# Fitting a nanobody to a site of mixed chemistry

The site on this target, an ABM domain-containing protein, mixes oily side chains with histidines, glutamates and a lysine across its helices and strands. Covering an oily patch is generally favorable, but taking water away from a polar neighbor has a cost. A binder has to balance the two.

All structures and binding outcomes here come from a structure prediction model, and none is measured in an experiment.

Target sequence: MAIGAFVTLTPKVGAAAELLERTVDVIADVRTEPGNLMSVTLRDPDQPEKIFLFEIYRDQAAIAAHKVAAHSVEKGPAVHALFGEPLHTAWFETVDWPEDPRS

Starting nanobody: QVQLQESGGGLVQSGGSLRLSCAASRNLNNFLTMGWYRQAPGNQRELVASITFLGTTKYVDSVKGRFTISRDIAENTVYLQMNSLNPEDTAVYYCKGEQDHGPFSYDYWGKGTQVTVSS

Computed backbone of the complex, before any changes:
């Protein structure tokens, strides 16, 4: 079974635009990871400063690789510096989802 | 804020048992993995046992068969049942919560609880 994540990012006051720009940039790199099956950056119109992510990873090994990937190490500190609160992540096991049957 | 609070440490005679608790301030599914680590004076902090959000457990060889990691999802608490304790188990025991998101992965640590095993 794949592993799902729902992530909420909350920027420091005044940092919302920069956080969004840097998040979109690093998530593009995340999509190049063999074990990242989906990563989507979202906004809630009623909470325009916050950033939400929906992600699917193949397994826990894929998440371990994601943690140490060069783009995570190189770009992560700059993104983290813009957080006004610790990120919120909830992890899920997938039950059913429309995935590419070959990878 | 994410907080982890350990309890259950103390002084116990060799061969005895203790149960450590780690209460989390968030639902346990917020952590990819939670675990217990220990550090004796002059030594490196070492993994003792871990449990994933799916319930998969791991143990270091020196505690296998004697220690059991478990969780109570409704109480947001992770436990370490320690049986057949010996003086080599004496250490400060730390709860760890891994809240992973690639470039922003964080390890959260409790303050530690002392376990002392007398001979």
């Amino acid at each position: 079974m794949a592993i799902g994540a729902f992530v909420t990012l909350t920027p420091k006051v005044g940092a919302a635009a920069e956080l969004l720009e840097r998040t979109v940039d690093v998530i593009a790199d995340v999509r190049t990871e063999p074990g990242n099956l989906m990563s989507v950056t979202l906004r809630d119109p009623d909470q325009p400063e916050k950033i939400f992510l929906f992600e699917i990873y193949r397994d826990q090994a894929a998440i371990a690789a994601h943690k140490v990937a060069a783009h995570s190490v190189e770009k992560g500190p700059a993104v983290h510096a813009l957080f006004g609160e610790p990120l919120h992540t909830a992890w899920f096991e997938t039950v059913d989802w429309p995935e590419d049957p070959r990878s | 804020q994410v907080q982890l609070q350990e309890s259950g440490g103390g002084l116990v005679q060799s061969g005895g048992s203790l149960r450590l608790s780690c209460a989390a301030s968030r639902n346990l599914n917020n952590f990819l993995t939670m675990g217990w680590y220990r550090q004796a004076p002059g030594n490196q902090r070492e993994l003792v046992a871990s449990i994933t959000f799916l319930g998969t457990t791991k143990y270091v060889d020196s505690v296998k068969g004697r220690f059991t990691i478990s969780r109570d999802i409704a109480e947001n608490t992770v436990y370490l049942q320690m049986n057949s304790l010996n003086p080599e188990d004496t250490a400060v025991y730390y709860c760890k919560g891994e809240q992973d998101h690639g470039p922003f992965s964080y390890d959260y640590w409790g303050k530690g609880t002392q376990v002392t095993v007398s001979s």

Numbering runs sequentially along each chain, without an antibody scheme. In each round, a script makes replacements in the binding loops (CDR1, CDR2 and CDR3) of the running best.

## Round 1: histidine 101 to serine

What does a smaller polar side chain do here in CDR3?

Prediction: Binding is about unchanged, so the starting design remains the running best. His101 rests against target Val7 and hydrogen bonds to target Glu55, while serine only grazes these and their neighbors. The histidine's contacts may be worth little overall.

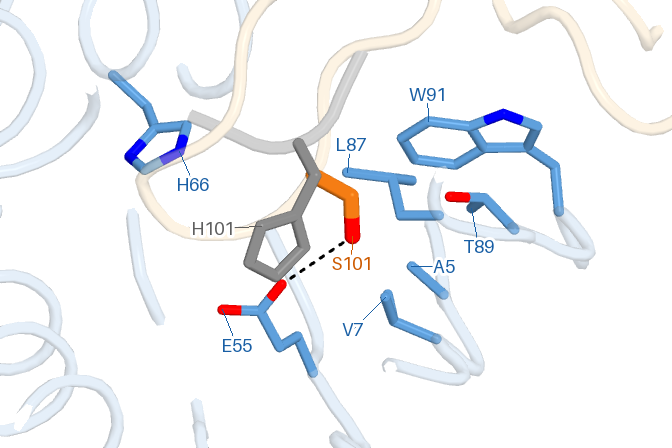
Histidine 101 (gray) to serine (orange), with target residues including Val7 and Glu55 in blue. Here and below, any dashes link polar atoms that lie close in one sampled model; the description keeps to bonds found in a majority of the models.

## Round 2: leucine 32 to asparagine

How does an amide fare in place of this oily CDR1 residue?

Prediction: The replacement is predicted to improve binding and joins the running best. Leu32 lies against target Ile63 and Trp91. Asparagine keeps the tryptophan contact and hydrogen bonds to target Gln60, while binder Asn30 gains a bond to the target's Thr89 backbone. An amide probably suits this partly polar spot.

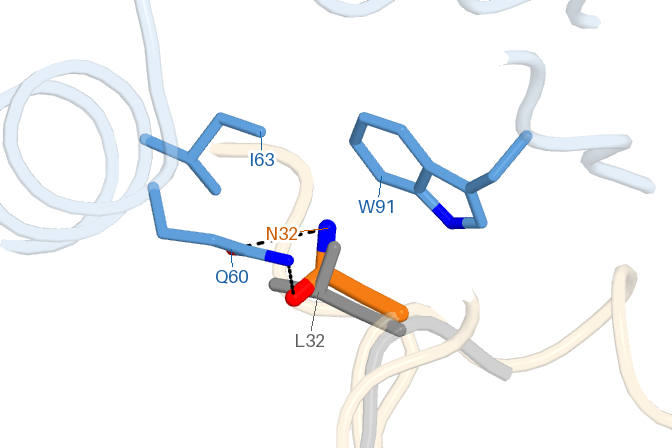
Leucine 32 to asparagine, beside target Gln60, Ile63 and Trp91.

## Round 3: histidine 101 to serine

What does serine do with binder Asn32 in place?

Prediction: Predicted binding is stronger, and serine is kept. It trades histidine's hydrogen bond to target Glu55 for one to target Thr89, and stays against target Trp91. The backbone of binder Gly102 takes over the glutamate, which may offset the loss. The same replacement makes little difference in round 1, so its value depends on the surrounding sequence.

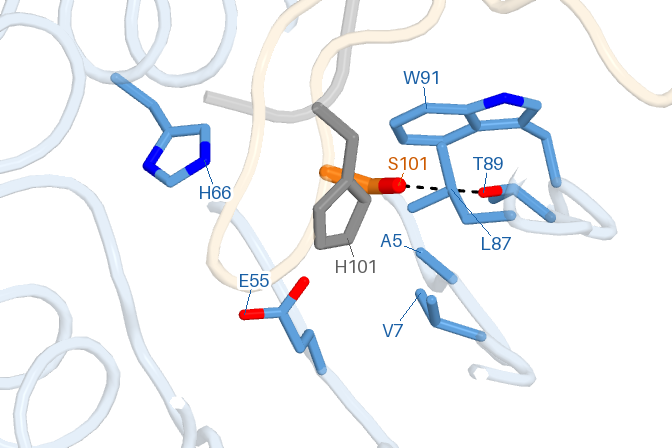
Histidine 101 to serine, near target Glu55, Thr89 and Trp91.

## Round 4: leucine 54 to tyrosine

What follows from an aromatic ring at this CDR2 position?

Prediction: Tyrosine is predicted to impair binding severely, so leucine stays. Leu54 leans on target Glu93. The variant cannot be placed reliably on the target, leaving no trustworthy contacts to explain the drop.

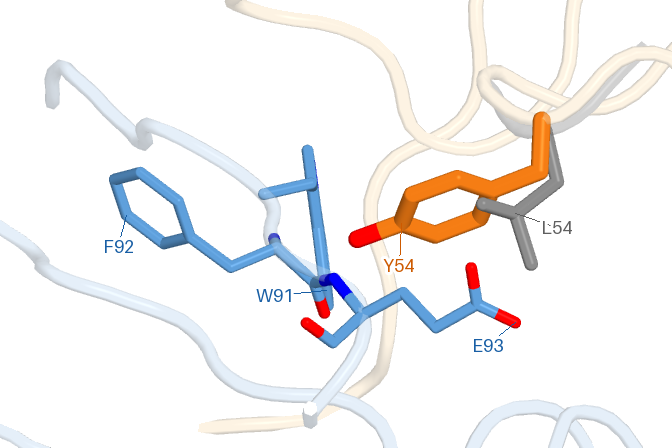
Leucine 54 to tyrosine, with the variant overlaid on the earlier pose near target Trp91, Phe92 and Glu93.

## Round 5: proline 103 to glutamine

How does CDR3 respond to a flexible, polar side chain here?

Prediction: The predicted effect is strongly negative, and proline is retained. Pro103 nestles among target Leu9, Val26 and Val79, whereas glutamine lies against target Ser72 and Gly76. Binder Ser101 also loses its bond to target Thr89. Leaving the oily pocket and losing proline's rigidity could both contribute.

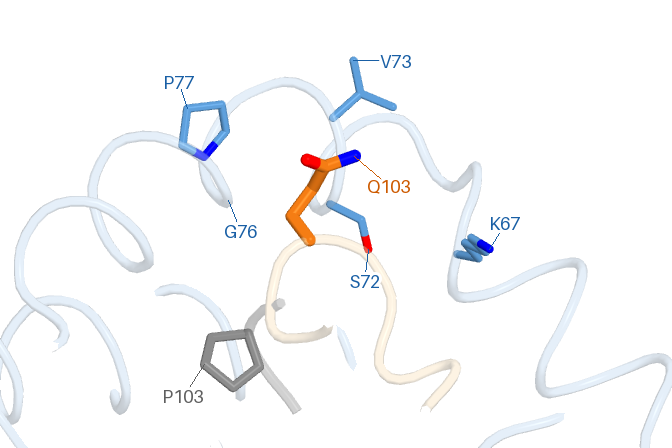
Proline 103 to glutamine, with the old binder overlaid on the new pose near target Ser72 and Gly76.

## Round 6: aspartate 100 to serine and proline 103 to serine

What do two new serines do to CDR3?

Prediction: Together they are predicted to destabilize the complex, and neither is kept. Ser100 still touches target Lys67 but lacks aspartate's salt bridge to it. Ser103 only brushes target residues such as Val26 and Ile27, giving up proline's close hydrophobic contacts. Either loss could be responsible.

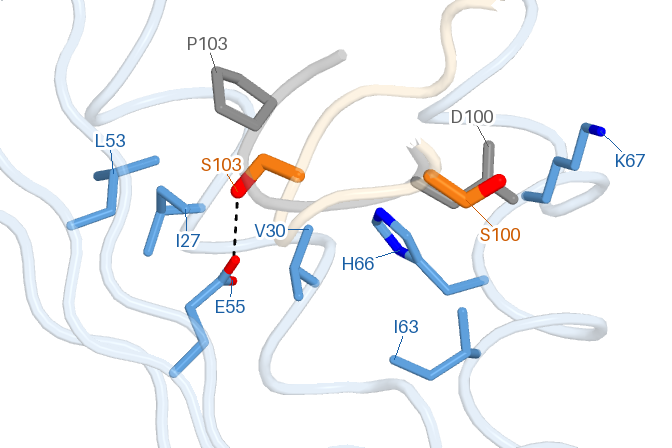
Aspartate 100 and proline 103 to serine, with target Ile27, Val30 and Lys67.

## Round 7: proline 103 to phenylalanine

How does a large hydrophobic ring compare with proline?

Prediction: Predicted binding is weaker, leaving the running best unchanged. Phenylalanine keeps target Val26 and Val79 and reaches target Thr23 and Ile27, but loses target Leu9. These contacts alone do not explain the decline. Proline's compactness or its restraint on the loop may matter.

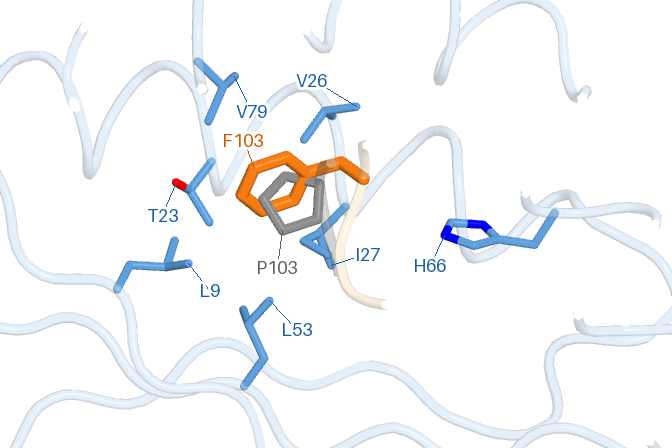
Proline 103 to phenylalanine, among target Leu9, Thr23, Val26, Ile27 and Val79.

## Round 8: glutamine 99 to threonine and aspartate 107 to glutamate

What if one CDR3 side chain shortens while another lengthens?

Prediction: The pair is predicted to diminish binding and is dropped. Gln99 hydrogen bonds to the backbone of target Leu87, a residue threonine scarcely reaches. Glu107 keeps aspartate's charge but loses the salt bridge to target Lys67 and finds no stable partner. Length may matter at either position.

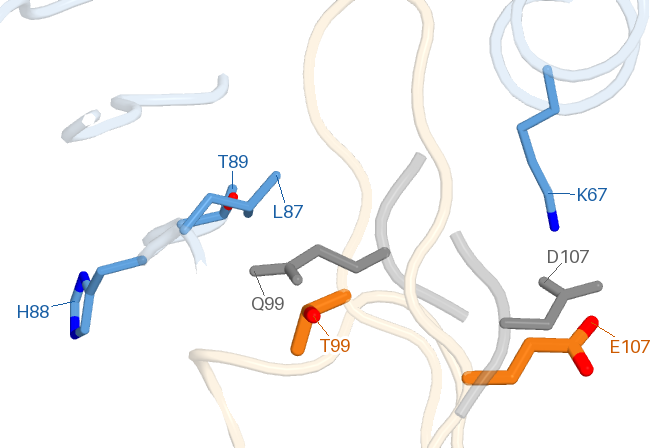
Glutamine 99 to threonine and aspartate 107 to glutamate, with target Lys67 and Leu87.

## Round 9: asparagine 30 to glutamate and tyrosine 106 to glutamate

How does the site receive new acids in CDR1 and CDR3?

Prediction: They are predicted to boost binding, and both carry forward. Position 30 exchanges a hydrogen bond to the target's Thr89 backbone for one to target His88, and lies against both residues. Glu106 hydrogen bonds to target His80, which tyrosine only skims. Binder Arg26 also gains bonds to target His88 and the Leu87 backbone.

Carboxylates are good partners for histidine, which may explain the gain, though neither replacement is tested alone.

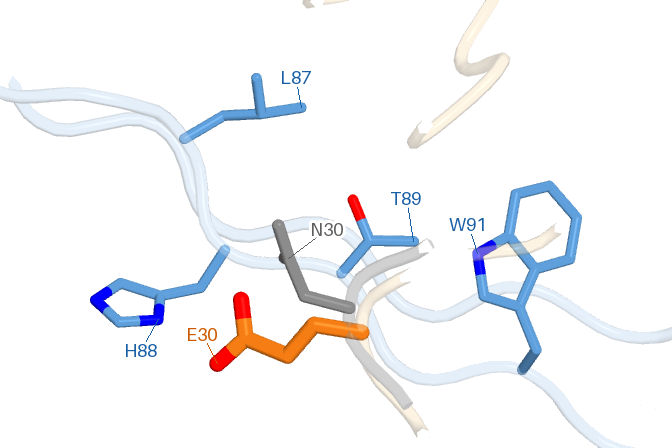
Asparagine 30 to glutamate, beside target His88, Thr89 and Trp91.

## Round 10: proline 103 to valine

Can a compact, branched side chain stand in for proline?

Prediction: Valine is predicted to impair binding, so proline remains. In this design, Pro103 touches target Val26, Val30 and Ser72, and its backbone bonds to target His80. Valine keeps only Val26 of these, and its backbone bonds to target His66 instead. The sparser packing may be the cost.

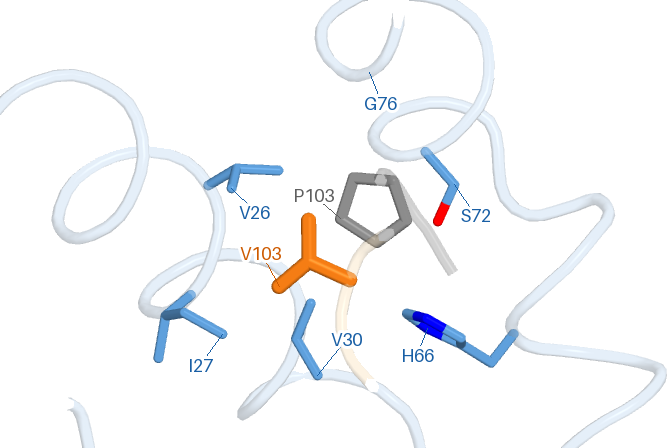
Proline 103 to valine, near target Val26, Val30, His66 and Ser72.

## Round 11: glutamate 30 to glutamine

What happens when this CDR1 residue keeps its shape but loses its charge?

Prediction: Predicted binding is much weaker, and glutamate stays. Glutamine still hydrogen bonds to target His88 but slips off target Thr89, and binder Arg26 loses its hold on that histidine. The negative charge probably helps to engage the histidine and position the arginine.

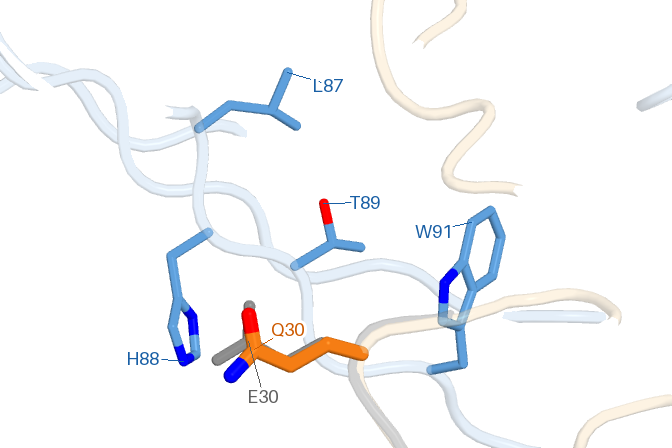
Glutamate 30 to glutamine, beside target His88 and Thr89.

## Round 12: glutamine 99 to aspartate

How does a short acid fare at this CDR3 position?

Prediction: The predicted effect is negative, so the running best keeps glutamine. Aspartate still touches target Leu87 but bonds to target Thr89 in place of the leucine's backbone. Binder Glu30 also loses packing against target His88 and Thr89. As with threonine in round 8, the side chain may be too short for the backbone bond.

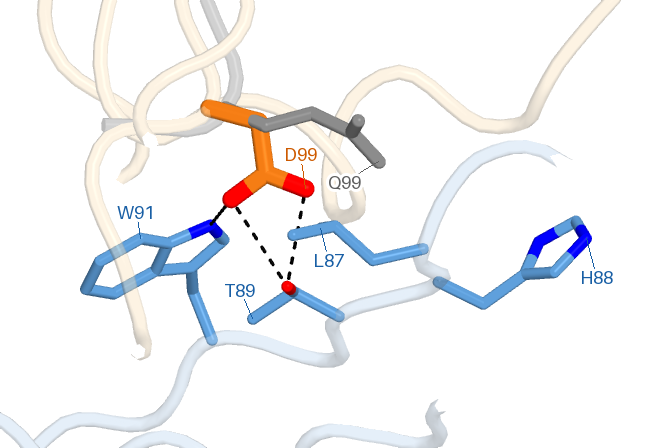
Glutamine 99 to aspartate, near target Leu87, His88 and Thr89.

## Round 13: aspartate 100 to valine

What comes of exchanging a CDR3 charge for a hydrophobic group?

Prediction: Valine is predicted to stabilize the complex and enters the running best. It gives up the salt bridge to target Lys67, but still touches that lysine and adds target Ile63 and Trp91. Covering these nonpolar surfaces plausibly outweighs the lost charge pair, especially as binder Glu98 and Asp107 pair with the lysine in this design.

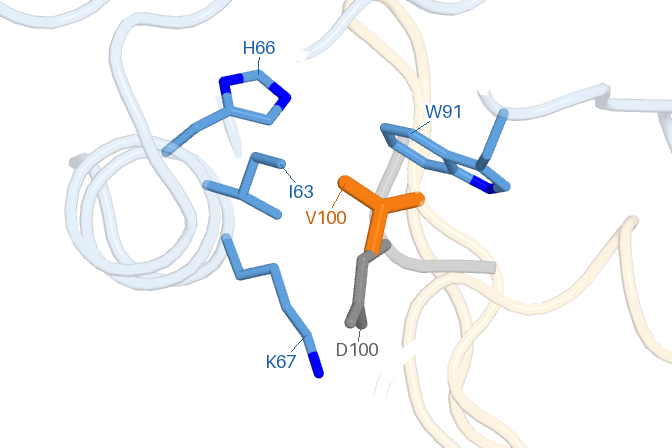
Aspartate 100 to valine, among target Ile63, Lys67 and Trp91.

## Round 14: threonine 52 to asparagine and proline 103 to valine

How do these CDR2 and CDR3 replacements act together?

Prediction: Predicted binding holds about level, and neither is adopted. Thr52 rests on target Gln60, which asparagine hardly meets. Pro103 now sits among target Leu9, Thr23, Ile27 and Leu53, and valine keeps these while adding target Val26 and Val79. The two effects could be small or could cancel.

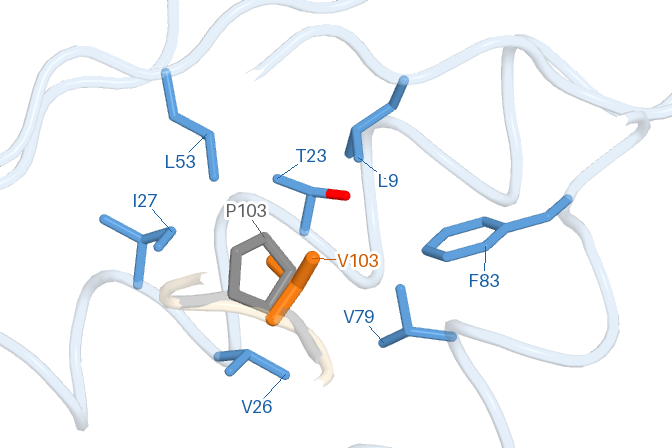
Proline 103 to valine, among target Leu9, Thr23, Ile27 and Leu53.

## Round 15: phenylalanine 53 to leucine

What does a smaller, nonaromatic side chain do here in CDR2?

Prediction: Leucine is predicted to diminish binding and is set aside. Phe53 spans target Ile3, Trp91 and Phe92, while leucine holds only the tryptophan. Binder Leu54 picks up target Ile3, but apparently cannot make up for the broad ring.

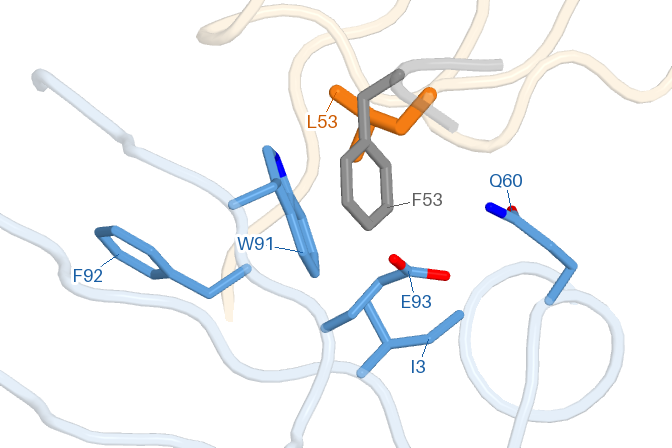
Phenylalanine 53 to leucine, beside target Ile3, Trp91 and Phe92.

## Round 16: proline 103 to valine

What does this valine do alone, with binder Val100 present?

Prediction: The predicted effect is roughly neutral, and proline stays. Valine again adds target Val26 and Val79 to proline's contacts, without a clear benefit. The contrast with round 10 suggests that Val100 seats the loop in a way that accommodates either residue.

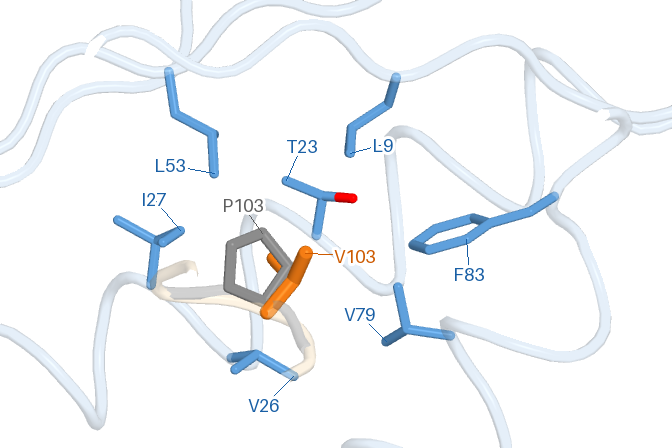
Proline 103 to valine, with target Leu9, Val26, Ile27 and Val79.

## The overall best design

The best design comes from round 13. It carries asparagine 30 to glutamate, leucine 32 to asparagine, aspartate 100 to valine, histidine 101 to serine and tyrosine 106 to glutamate. Its predicted binding is far stronger than the starting nanobody's, and its interface is modelled with confidence.

Final sequence: QVQLQESGGGLVQSGGSLRLSCAASRNLNEFNTMGWYRQAPGNQRELVASITFLGTTKYVDSVKGRFTISRDIAENTVYLQMNSLNPEDTAVYYCKGEQVSGPFSEDYWGKGTQVTVSS

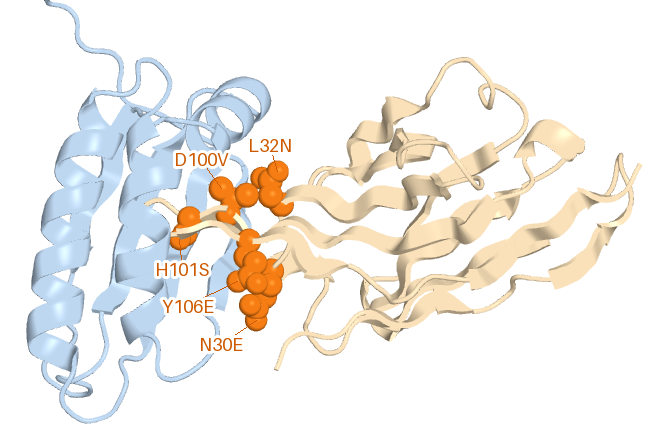
The final complex, with the target pale blue, the binder pale orange and the replaced side chains as orange spheres.

## What this target wants from a binder

Along target residues Pro86 to Thr89, the predictions favor hydrogen-bonding partners with enough reach: binder Arg26, Gln99 and a negatively charged Glu30. They also favor an amide at binder position 32, facing target Gln60, and alongside it a small serine at 101. Support for binder Glu106 is less certain, since it arrives with Glu30 and is not among the final design's main contacts.

Around target Trp91, the predictions favor hydrophobic cover from binder Phe53 and Val100. The pocket near target Leu9 and Ile27 suits a compact nonpolar residue at binder position 103, most consistently proline. Binder Phe104, never varied, covers target Phe83 and Leu87, while binder Asp107 pairs with target Lys67.

The clearest replacements to avoid are glutamine at 30 or 103 and tyrosine at 54. The predictions also disfavor phenylalanine at 103, leucine at 53 and aspartate at 99.